# Designing a minibinder for a GNAT family acetyltransferase

The target is an acetyltransferase (GNAT) family protein from Alphaproteobacteria.

Target sequence: MVGTLQITFLAGLSRKGAWRGQIEAVRVAGHRRSGGIGRQMMEWAIAQCRARGCSLVQLTTDRSRADAHRFYESLGFIGSHLGYKKSL

Starting binder sequence: QTLRLTVYFDEDADGNLVPKAELPDGTIRGRLEFNPADKVWRLRSEKTGKVYELDADQNLTEVPQ

Structure prediction before any mutation:
């Protein structure tokens, strides 16, 4: 195993019912990080969302991780919204 | 109306990524295979070898082999 991620297909909450993909928990095995595997995994996941008819794919990442921000931006993700969380 | 897959990647002998999926309840684990003719993903069970298709509502339907 060289990497993992979680992918969720979400039915749209709008009147149109558009599907969204959500990608979470992206991890690459530590000894394989420099080989471009993270990008390949993300490109695969994006392709799945497209093939399933999703109109968009989304993720969240920690505000403090500038390296992750740059990586996802290089894949075409846009940080257009704020994520708020409340612990219960 | 949601389906969540845990996807893990193995490497084949040529260095290509091989995606495999597991449903959250653990009932099915297997290699993800793309059917280009129908543009659908299929899951080949590692345990039984049976093939399933994911529909638009994320339900699995067994495909006759």
């Amino acid at each position: 195993m060289v990497g993992t991620l979680q992918i969720t297909f979400l039915a749209g909450l709008s009147r149109k019912g558009a599907w969204r993909g959500q990608i979470e928990a992206v991890r690459v095995a530590g000894h394989r990080r420099s080989g471009g595997i993270g990008r390949q995994m993300m490109e695969w996941a994006i392709a799945q969302c497209r093939a399933r008819g999703c109109s968009l794919v989304q993720l969240t990442t920690d505000r403090s991780r500038a390296d992750a921000h740059r990586f996802y931006e290089s894949l075409g993700f846009i940080g257009s919204h704020l994520g708020y969380k409340k612990s219960l | 109306q949601t389906l969540r897959l845990t996807v893990y990647f193995d490497e084949d002998a040529d260095g290509n990524l091989v995606p495999k999926a597991e449903l959250p309840d653990g009932t099915i684990r297997g290699r993800l295979e793309f059917n280009p003719a129908d543009k659908v993903w299929r899951l080949r069970s590692e345990k039984t070898g049976k093939v399933y298709e994911l529909d638009a509502d994320q339900n699995l339907t067994e495909v006759p082999q």

All structures and binding effects described here are predicted by computation; none is measured in a laboratory.

## Trial 1

Does R4K+L17Y weaken or strengthen the binder's association with the target?

It is predicted to weaken it. Binder Arg4 hydrogen-bonds to target Gln6 and rests against Thr8, whereas Lys4 forms a salt bridge with target Glu24. Binder Leu17 touches target Gln40 and Met41; Tyr17 keeps Gln40 but trades Met41 for Val2 and Ile37. Binder Glu11 also loses target Val2. Either replacement could be responsible, and the starting sequence remains the working design.

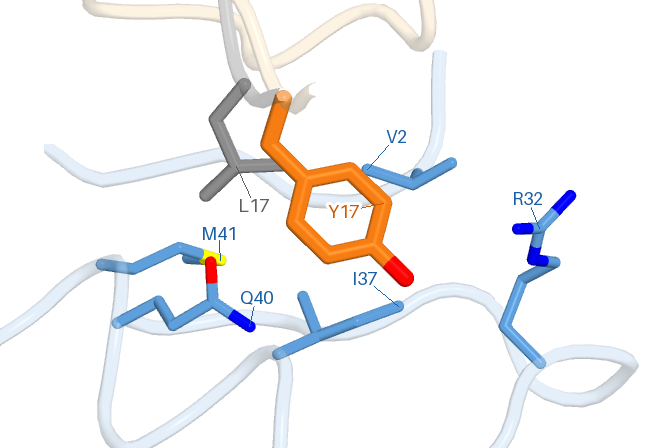
L17Y among target Val2, Ile37, Gln40 and Met41, with the old side chain gray, the new one orange and target residues blue. Throughout, dashed lines are the polar contacts of just the one model drawn; some don't hold up in repeat predictions, and the text doesn't count them.

## Trial 2

Does R4H+T6R make the binder bind better?

No, predicted binding stays about the same. In the binder's first strand, His4 hydrogen-bonds to target Gln6 and Thr8, and Arg6 lies against Gln6, which binder Thr6 only grazes. Histidine plausibly serves the same polar partners as the arginine it replaces. Neither replacement is kept.

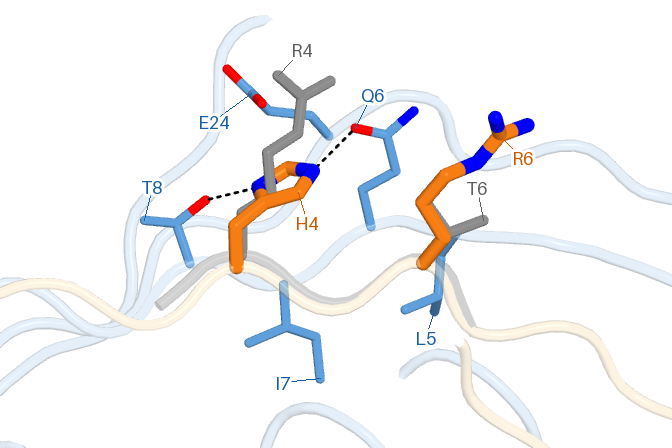
R4H+T6R beside target Leu5, Gln6, Ile7, Thr8 and Glu24.

## Trial 3

Is the P36V variant expected to keep, gain or lose binding?

It is likely to keep it. Neither proline nor valine makes lasting contact with the target from this binder loop, which may explain the indifference. The working design retains Pro36.

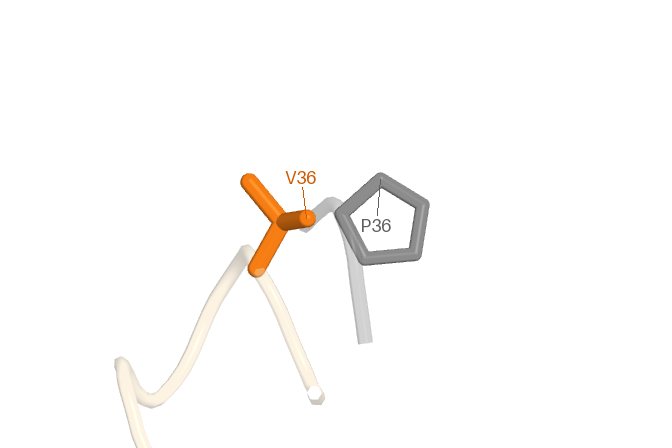
P36V, with no target residue near enough to show.

## Trial 4

Is it correct to say that L5P outperforms the working design?

No, it is predicted to underperform, and it is dropped. Binder Leu5, in the first strand, shares a backbone hydrogen bond with target Ile7 and packs against it. Pro5 merely brushes target Gln6, and the backbone bond from binder Leu3 to target Phe9 also disappears. Proline lacks an amide hydrogen and fits strands poorly, so it probably disrupts the pairing of binder and target strands.

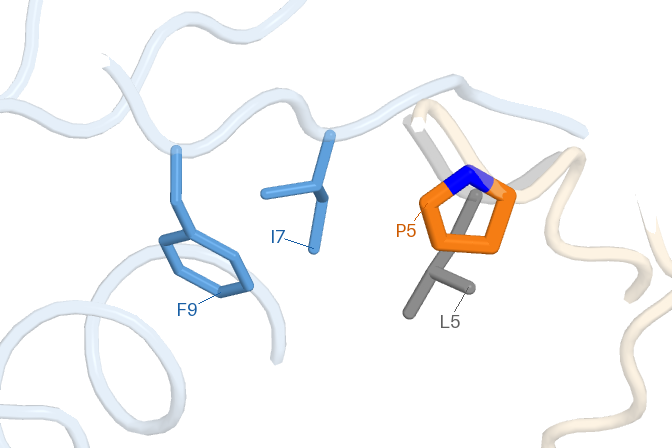
L5P near target Ile7 and Phe9.

## Trial 5

Is T2D good or bad for binding?

Neither, by prediction. Like binder Thr2, Asp2 leans on target Leu10, and it adds a hydrogen bond to the backbone of target Ala11. Farther along the strand, binder Leu5 loses its packing against target Ile7. The gain and loss may offset each other, and Thr2 stays.

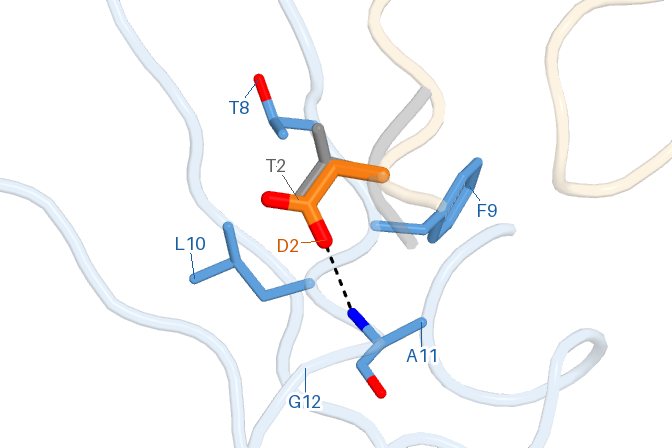
T2D alongside the target stretch from Thr8 to Gly12.

## Trial 6

Does D55E+Q58R compromise recognition of the target?

No, modelled recognition is essentially unaffected. These positions, in the binder's fifth and sixth strands, have no persistent target partner before or after. Binder Thr6 gains packing against target Gln6 without evident benefit, and the pair is not adopted.

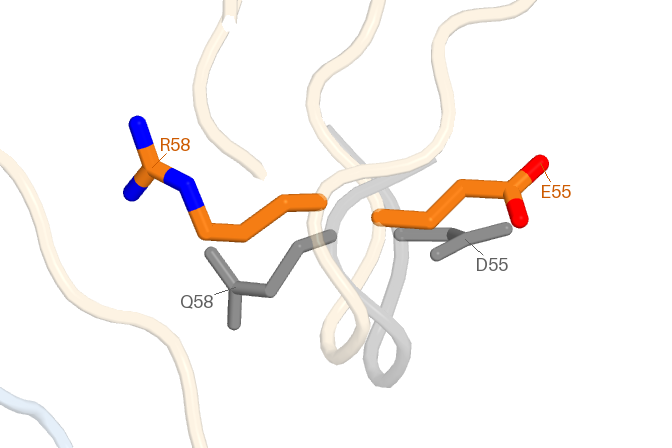
D55E+Q58R, with the old binder superimposed on the new pose and no target residue close enough to draw.

## Trial 7

Does L54V+D55Y weaken or strengthen the association?

It is predicted to do neither. Both positions lie in the binder's fifth strand, where neither the old nor the new residues hold on to the target. Even a large aromatic ring seems to add little without a partner. The working design is unchanged.

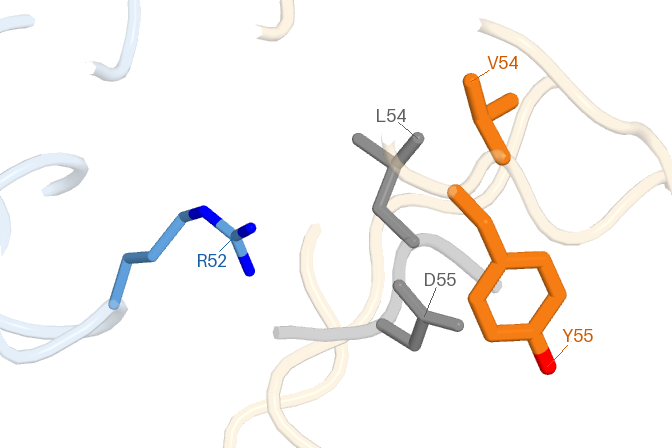
L54V+D55Y with target Arg52.

## Trial 8

Does F9T make the binder bind better?

No, predicted binding is far worse. Binder Phe9, in the first strand, makes backbone hydrogen bonds with target Val2 and Gly3 while its ring nestles against target Leu5, Met41 and Trp44. With Thr9, the complex cannot be modelled reliably, so its contacts are unknown. Threonine is probably too small and polar for this hydrophobic patch, and Phe9 stays.

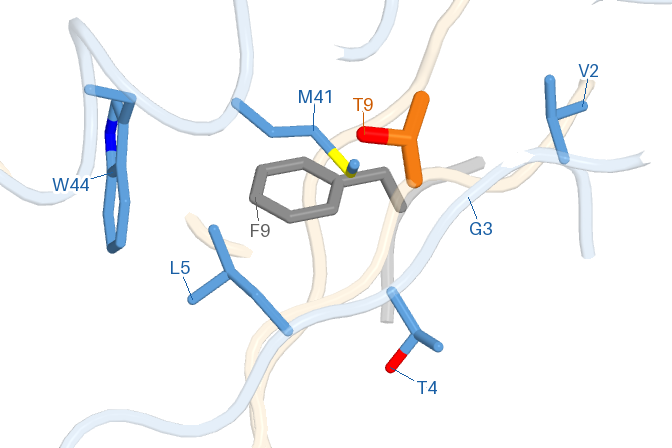
F9T with target Val2, Gly3, Leu5, Met41 and Trp44.

## Trial 9

Should we expect A56Q to keep, gain or lose binding?

It is expected to keep it. Binder Ala56, in a loop, only skims target Arg52, and Gln56 only skims target Trp19. Exchanging one marginal contact for another appears to matter little, so the replacement is left behind.

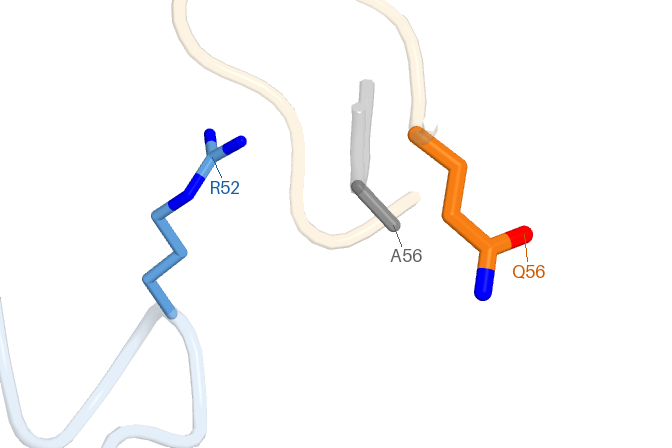
A56Q near target Arg52.

## Trial 10

Does L5Q+F9R outperform the working design?

No, it is predicted to underperform by a wide margin, and it is discarded. Binder Leu5 ordinarily covers target Ile7, and binder Phe9 covers target Leu5, Met41 and Trp44. The variant has no trustworthy placement on the target. Polar glutamine and charged arginine probably suit these nonpolar partners poorly. Trial 8 suggests that losing Phe9 could suffice, though neither replacement is isolated here.

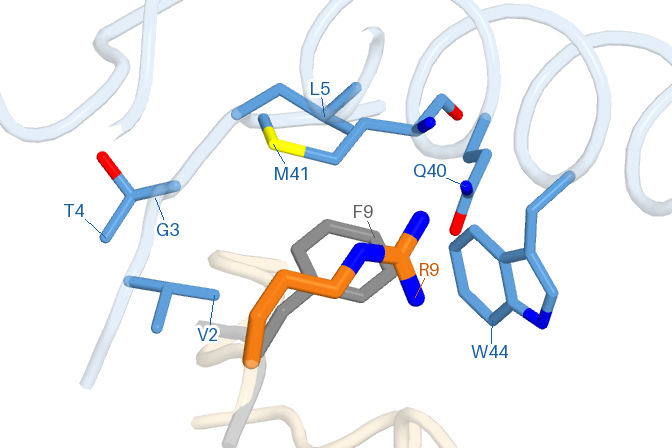
F9R with target Val2, Leu5, Gln40, Met41 and Trp44.

## Trial 11

Good or bad for binding: F34P+K39M?

Good, according to the prediction. Both positions are in a binder loop. Pro34 gives up the contact that Phe34 makes with target Ala51. Lys39 hardly reaches that alanine, whereas Met39 settles against target Phe9, Trp19 and Arg52. Binder Val40 gains a backbone hydrogen bond to target Arg52, binder Thr6 packs against target Gln6, and binder Trp41 takes over the packing against target Ile7 from binder Leu5.

Flexible, uncharged methionine plausibly suits the aromatic patch better than lysine, while proline may reshape the loop. Their contributions cannot be separated, and both enter the working design.

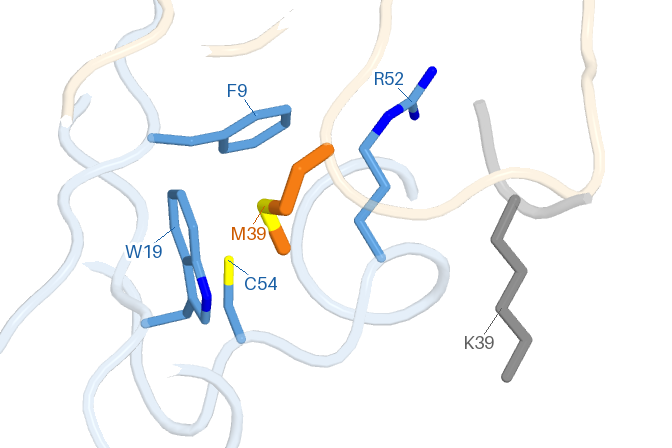
K39M with target Phe9, Trp19, Arg52 and Cys54, the old binder overlaid on the new pose.

## Trial 12

Does L5Y+L17F compromise recognition?

Yes, predicted recognition suffers. Binder Tyr5 keeps the backbone bond to target Ile7 and reaches target Phe9, while binder Phe17 retains target Gln40 and Met41. Some packing is gained elsewhere, but binder Leu3 and Thr6 lose their hydrogen bonds to target Phe9 and Gln6, respectively, and binder Arg4 leaves target Thr8. Extra bulk at either position may disturb the strand pairing. Both leucines stay.

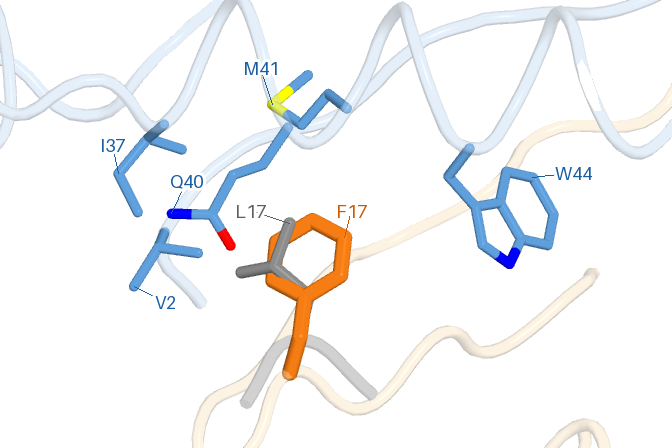
L17F among target Val2, Ile37, Gln40, Met41 and Trp44.

## Trial 13

Does L3E+V40I weaken or strengthen the association?

It weakens the computed association. Binder Leu3 has both a backbone bond and side-chain packing with target Phe9; Glu3 loses both and only grazes target Ile7 and Thr8. Its binder neighbours also shift, with Thr2 leaving target Leu10 and Arg4 moving its packing from target Thr8 to Gln6. Binder Ile40 preserves the loop's backbone bond to target Arg52. A charge beside the aromatic ring is thus the likelier, though unproven, cause. Neither replacement is kept.

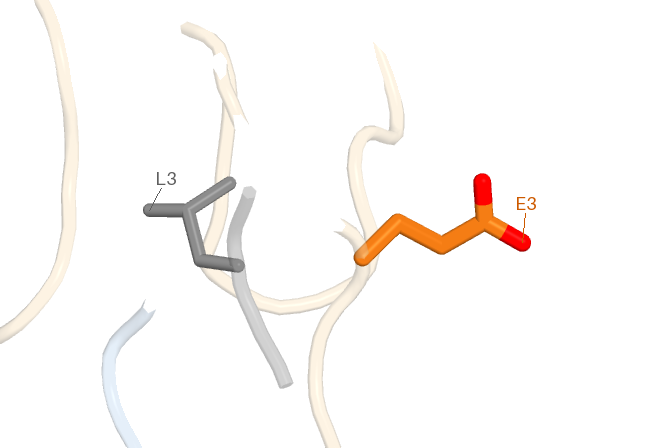
L3E, with the old binder laid over the new pose and no target residue within drawing range.

## Trial 14

Does L3V+W41Y improve binding?

No, predicted binding falls sharply. Trp41, in the binder's fourth strand, spans target Ile7, Phe9, Trp44, Gln48 and Arg52, of which Tyr41 retains only Phe9. Binder Val3 keeps its backbone bond to target Phe9 but loses the packing. The backbone bond to target Arg52 passes from binder Val40 to Met39. Tyrosine's smaller ring probably cannot bridge the target's strand and helix, although the shorter Val3 may contribute. The pair is rejected.

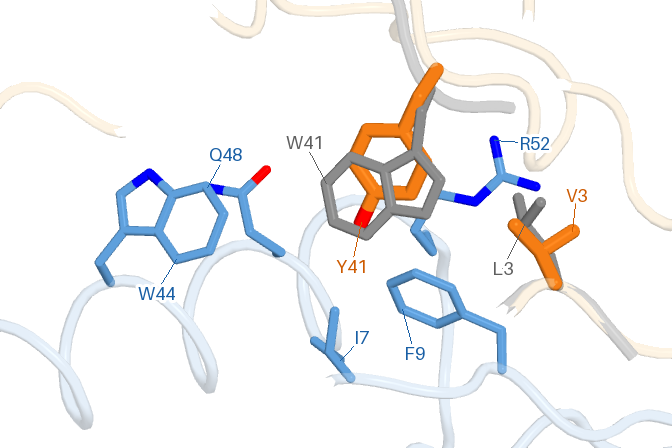
L3V+W41Y with target Ile7, Phe9, Trp44, Gln48 and Arg52.

## Trial 15

Is L32V likely to keep, gain or lose binding?

It is predicted to gain binding. In the binder's third strand, Val32 sits against target Trp44 just as Leu32 does, while binder Val7 loses its packing against target Leu5. These contacts do not explain the gain, though valine's preference for strands might help. L32V joins F34P+K39M in the working design.

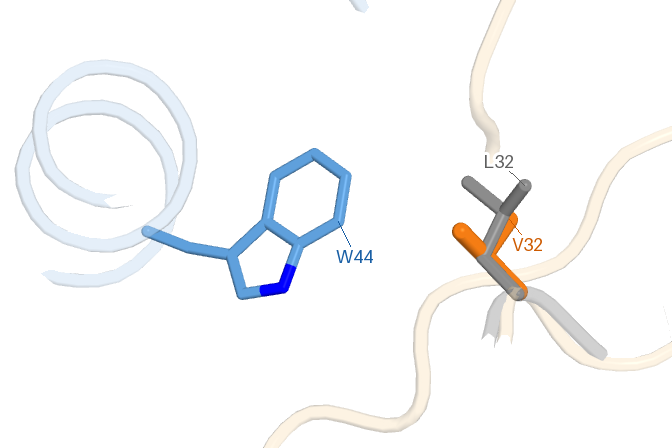
L32V beside target Trp44.

## Trial 16

Is it fair to say that N35L outperforms the working design?

No, its predicted binding is much poorer. Binder Asn35, in a loop, scarcely meets target Arg52, whereas Leu35 presses against Gln48 and Ala51 on the target helix. Other contacts appear too, including a backbone bond from binder Asp55 to target Arg52. However, binder Gln1 loses its backbone bond to target Ala11, and binder Leu3 loses both its bond and its packing with target Phe9. The new helix contact may shift the binder enough to unpair the start of its first strand. Asn35 stays.

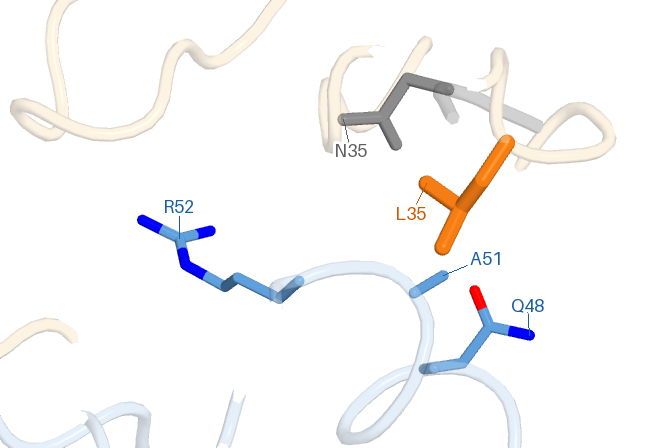
N35L with target Gln48, Ala51 and Arg52.

## Trial 17

Is V40R+W41S good or bad for binding?

Very bad, by prediction. Binder Arg40 lacks the backbone bond that Val40 makes to target Arg52. Binder Ser41 offers a hydrogen bond to target Gln48 in place of tryptophan's packing across target Ile7, Phe9, Trp44 and Gln48. Binder Met39 also comes away from target Phe9 and Trp19. Together with trial 14, this points to a need for Trp41, although neither trial changes it alone. The working design stands.

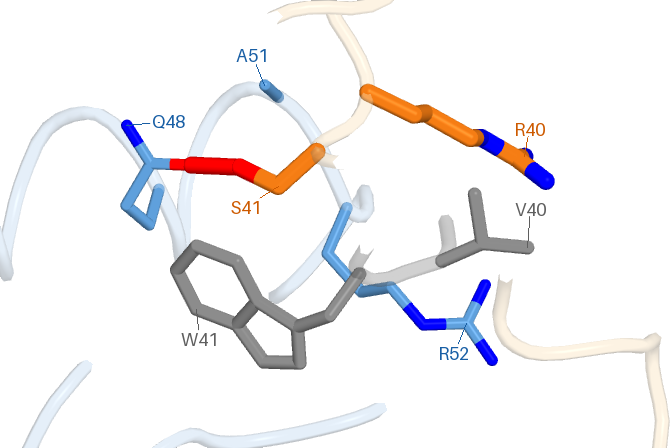
V40R+W41S near target Gln48, Ala51 and Arg52, with the old binder superimposed on the new pose.

## Trial 18

Does Q1I+F9G compromise recognition?

Yes, predicted recognition is severely compromised, and the pair is dropped. Binder Gln1 bonds to target Ala11 through its backbone, which isoleucine could in principle also do. Gly9, however, has no side chain to cover target Leu5, Met41 and Trp44. No dependable bound structure emerges, as in trials 8 and 10, so losing binder Phe9 is the probable cause.

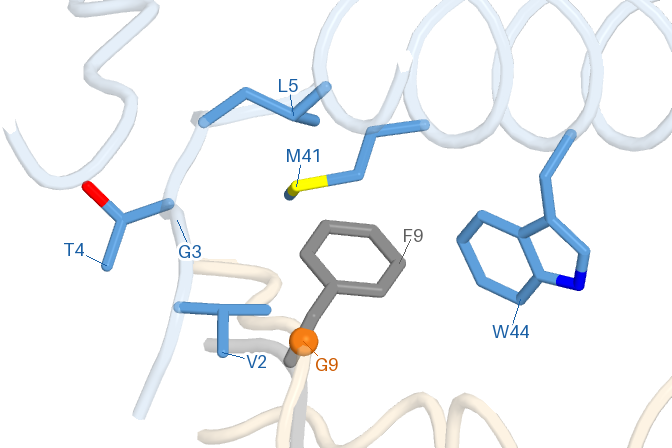
F9G with target Val2, Gly3, Leu5, Met41 and Trp44.

## What this target wants from a binder

The best design carries L32V+F34P+K39M. It is predicted to bind far better than the start, with a confidently modelled interface.

Final binder sequence: QTLRLTVYFDEDADGNLVPKAELPDGTIRGRVEPNPADMVWRLRSEKTGKVYELDADQNLTEVPQ

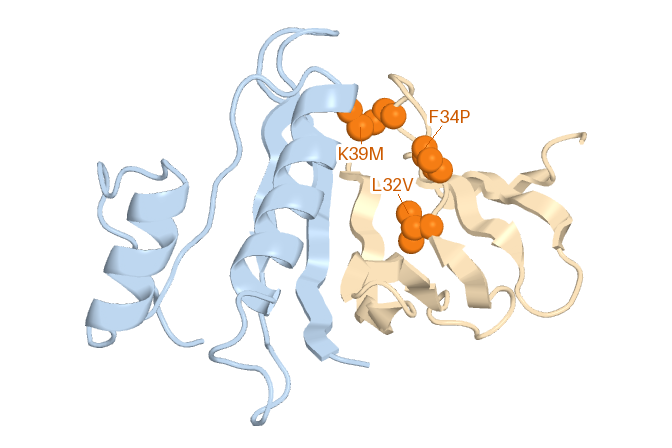
The whole final complex, with the target pale blue, the binder pale orange and the side chains of L32V+F34P+K39M as orange spheres.

The predictions favor a binder strand paired along the target's first strand, with backbone bonds from binder Gln1, Leu3, Leu5, Val7 and Phe9. Binder Phe9 has the clearest case for a large hydrophobic ring, facing target Leu5, Met41 and Trp44. Leucine is favored at binder positions 3, 5 and 17, mostly on evidence from paired replacements, while positions 2, 4 and 6 tolerate the other polar residues tried.

They also favor nonpolar cover for target Trp44 from binder Val7, Pro19 and Val32, with the broad ring of Trp41 bridging the target's strand and helix. In the binder loop, the preferred combination is Pro34 with hydrophobic Met39, which lies against target Phe9 and Trp19 while binder Val40 bonds through its backbone to target Arg52.

The predictions argue against proline at binder position 5, small or charged residues at 9 and leucine at 35. Less directly, they discourage a negative charge at 3, aromatic bulk at 5 or 17 and smaller residues at 41. The peripheral replacements tried at 36, 54, 55, 56 and 58 bring no predicted benefit, and neither do new contacts won at the expense of strand pairing.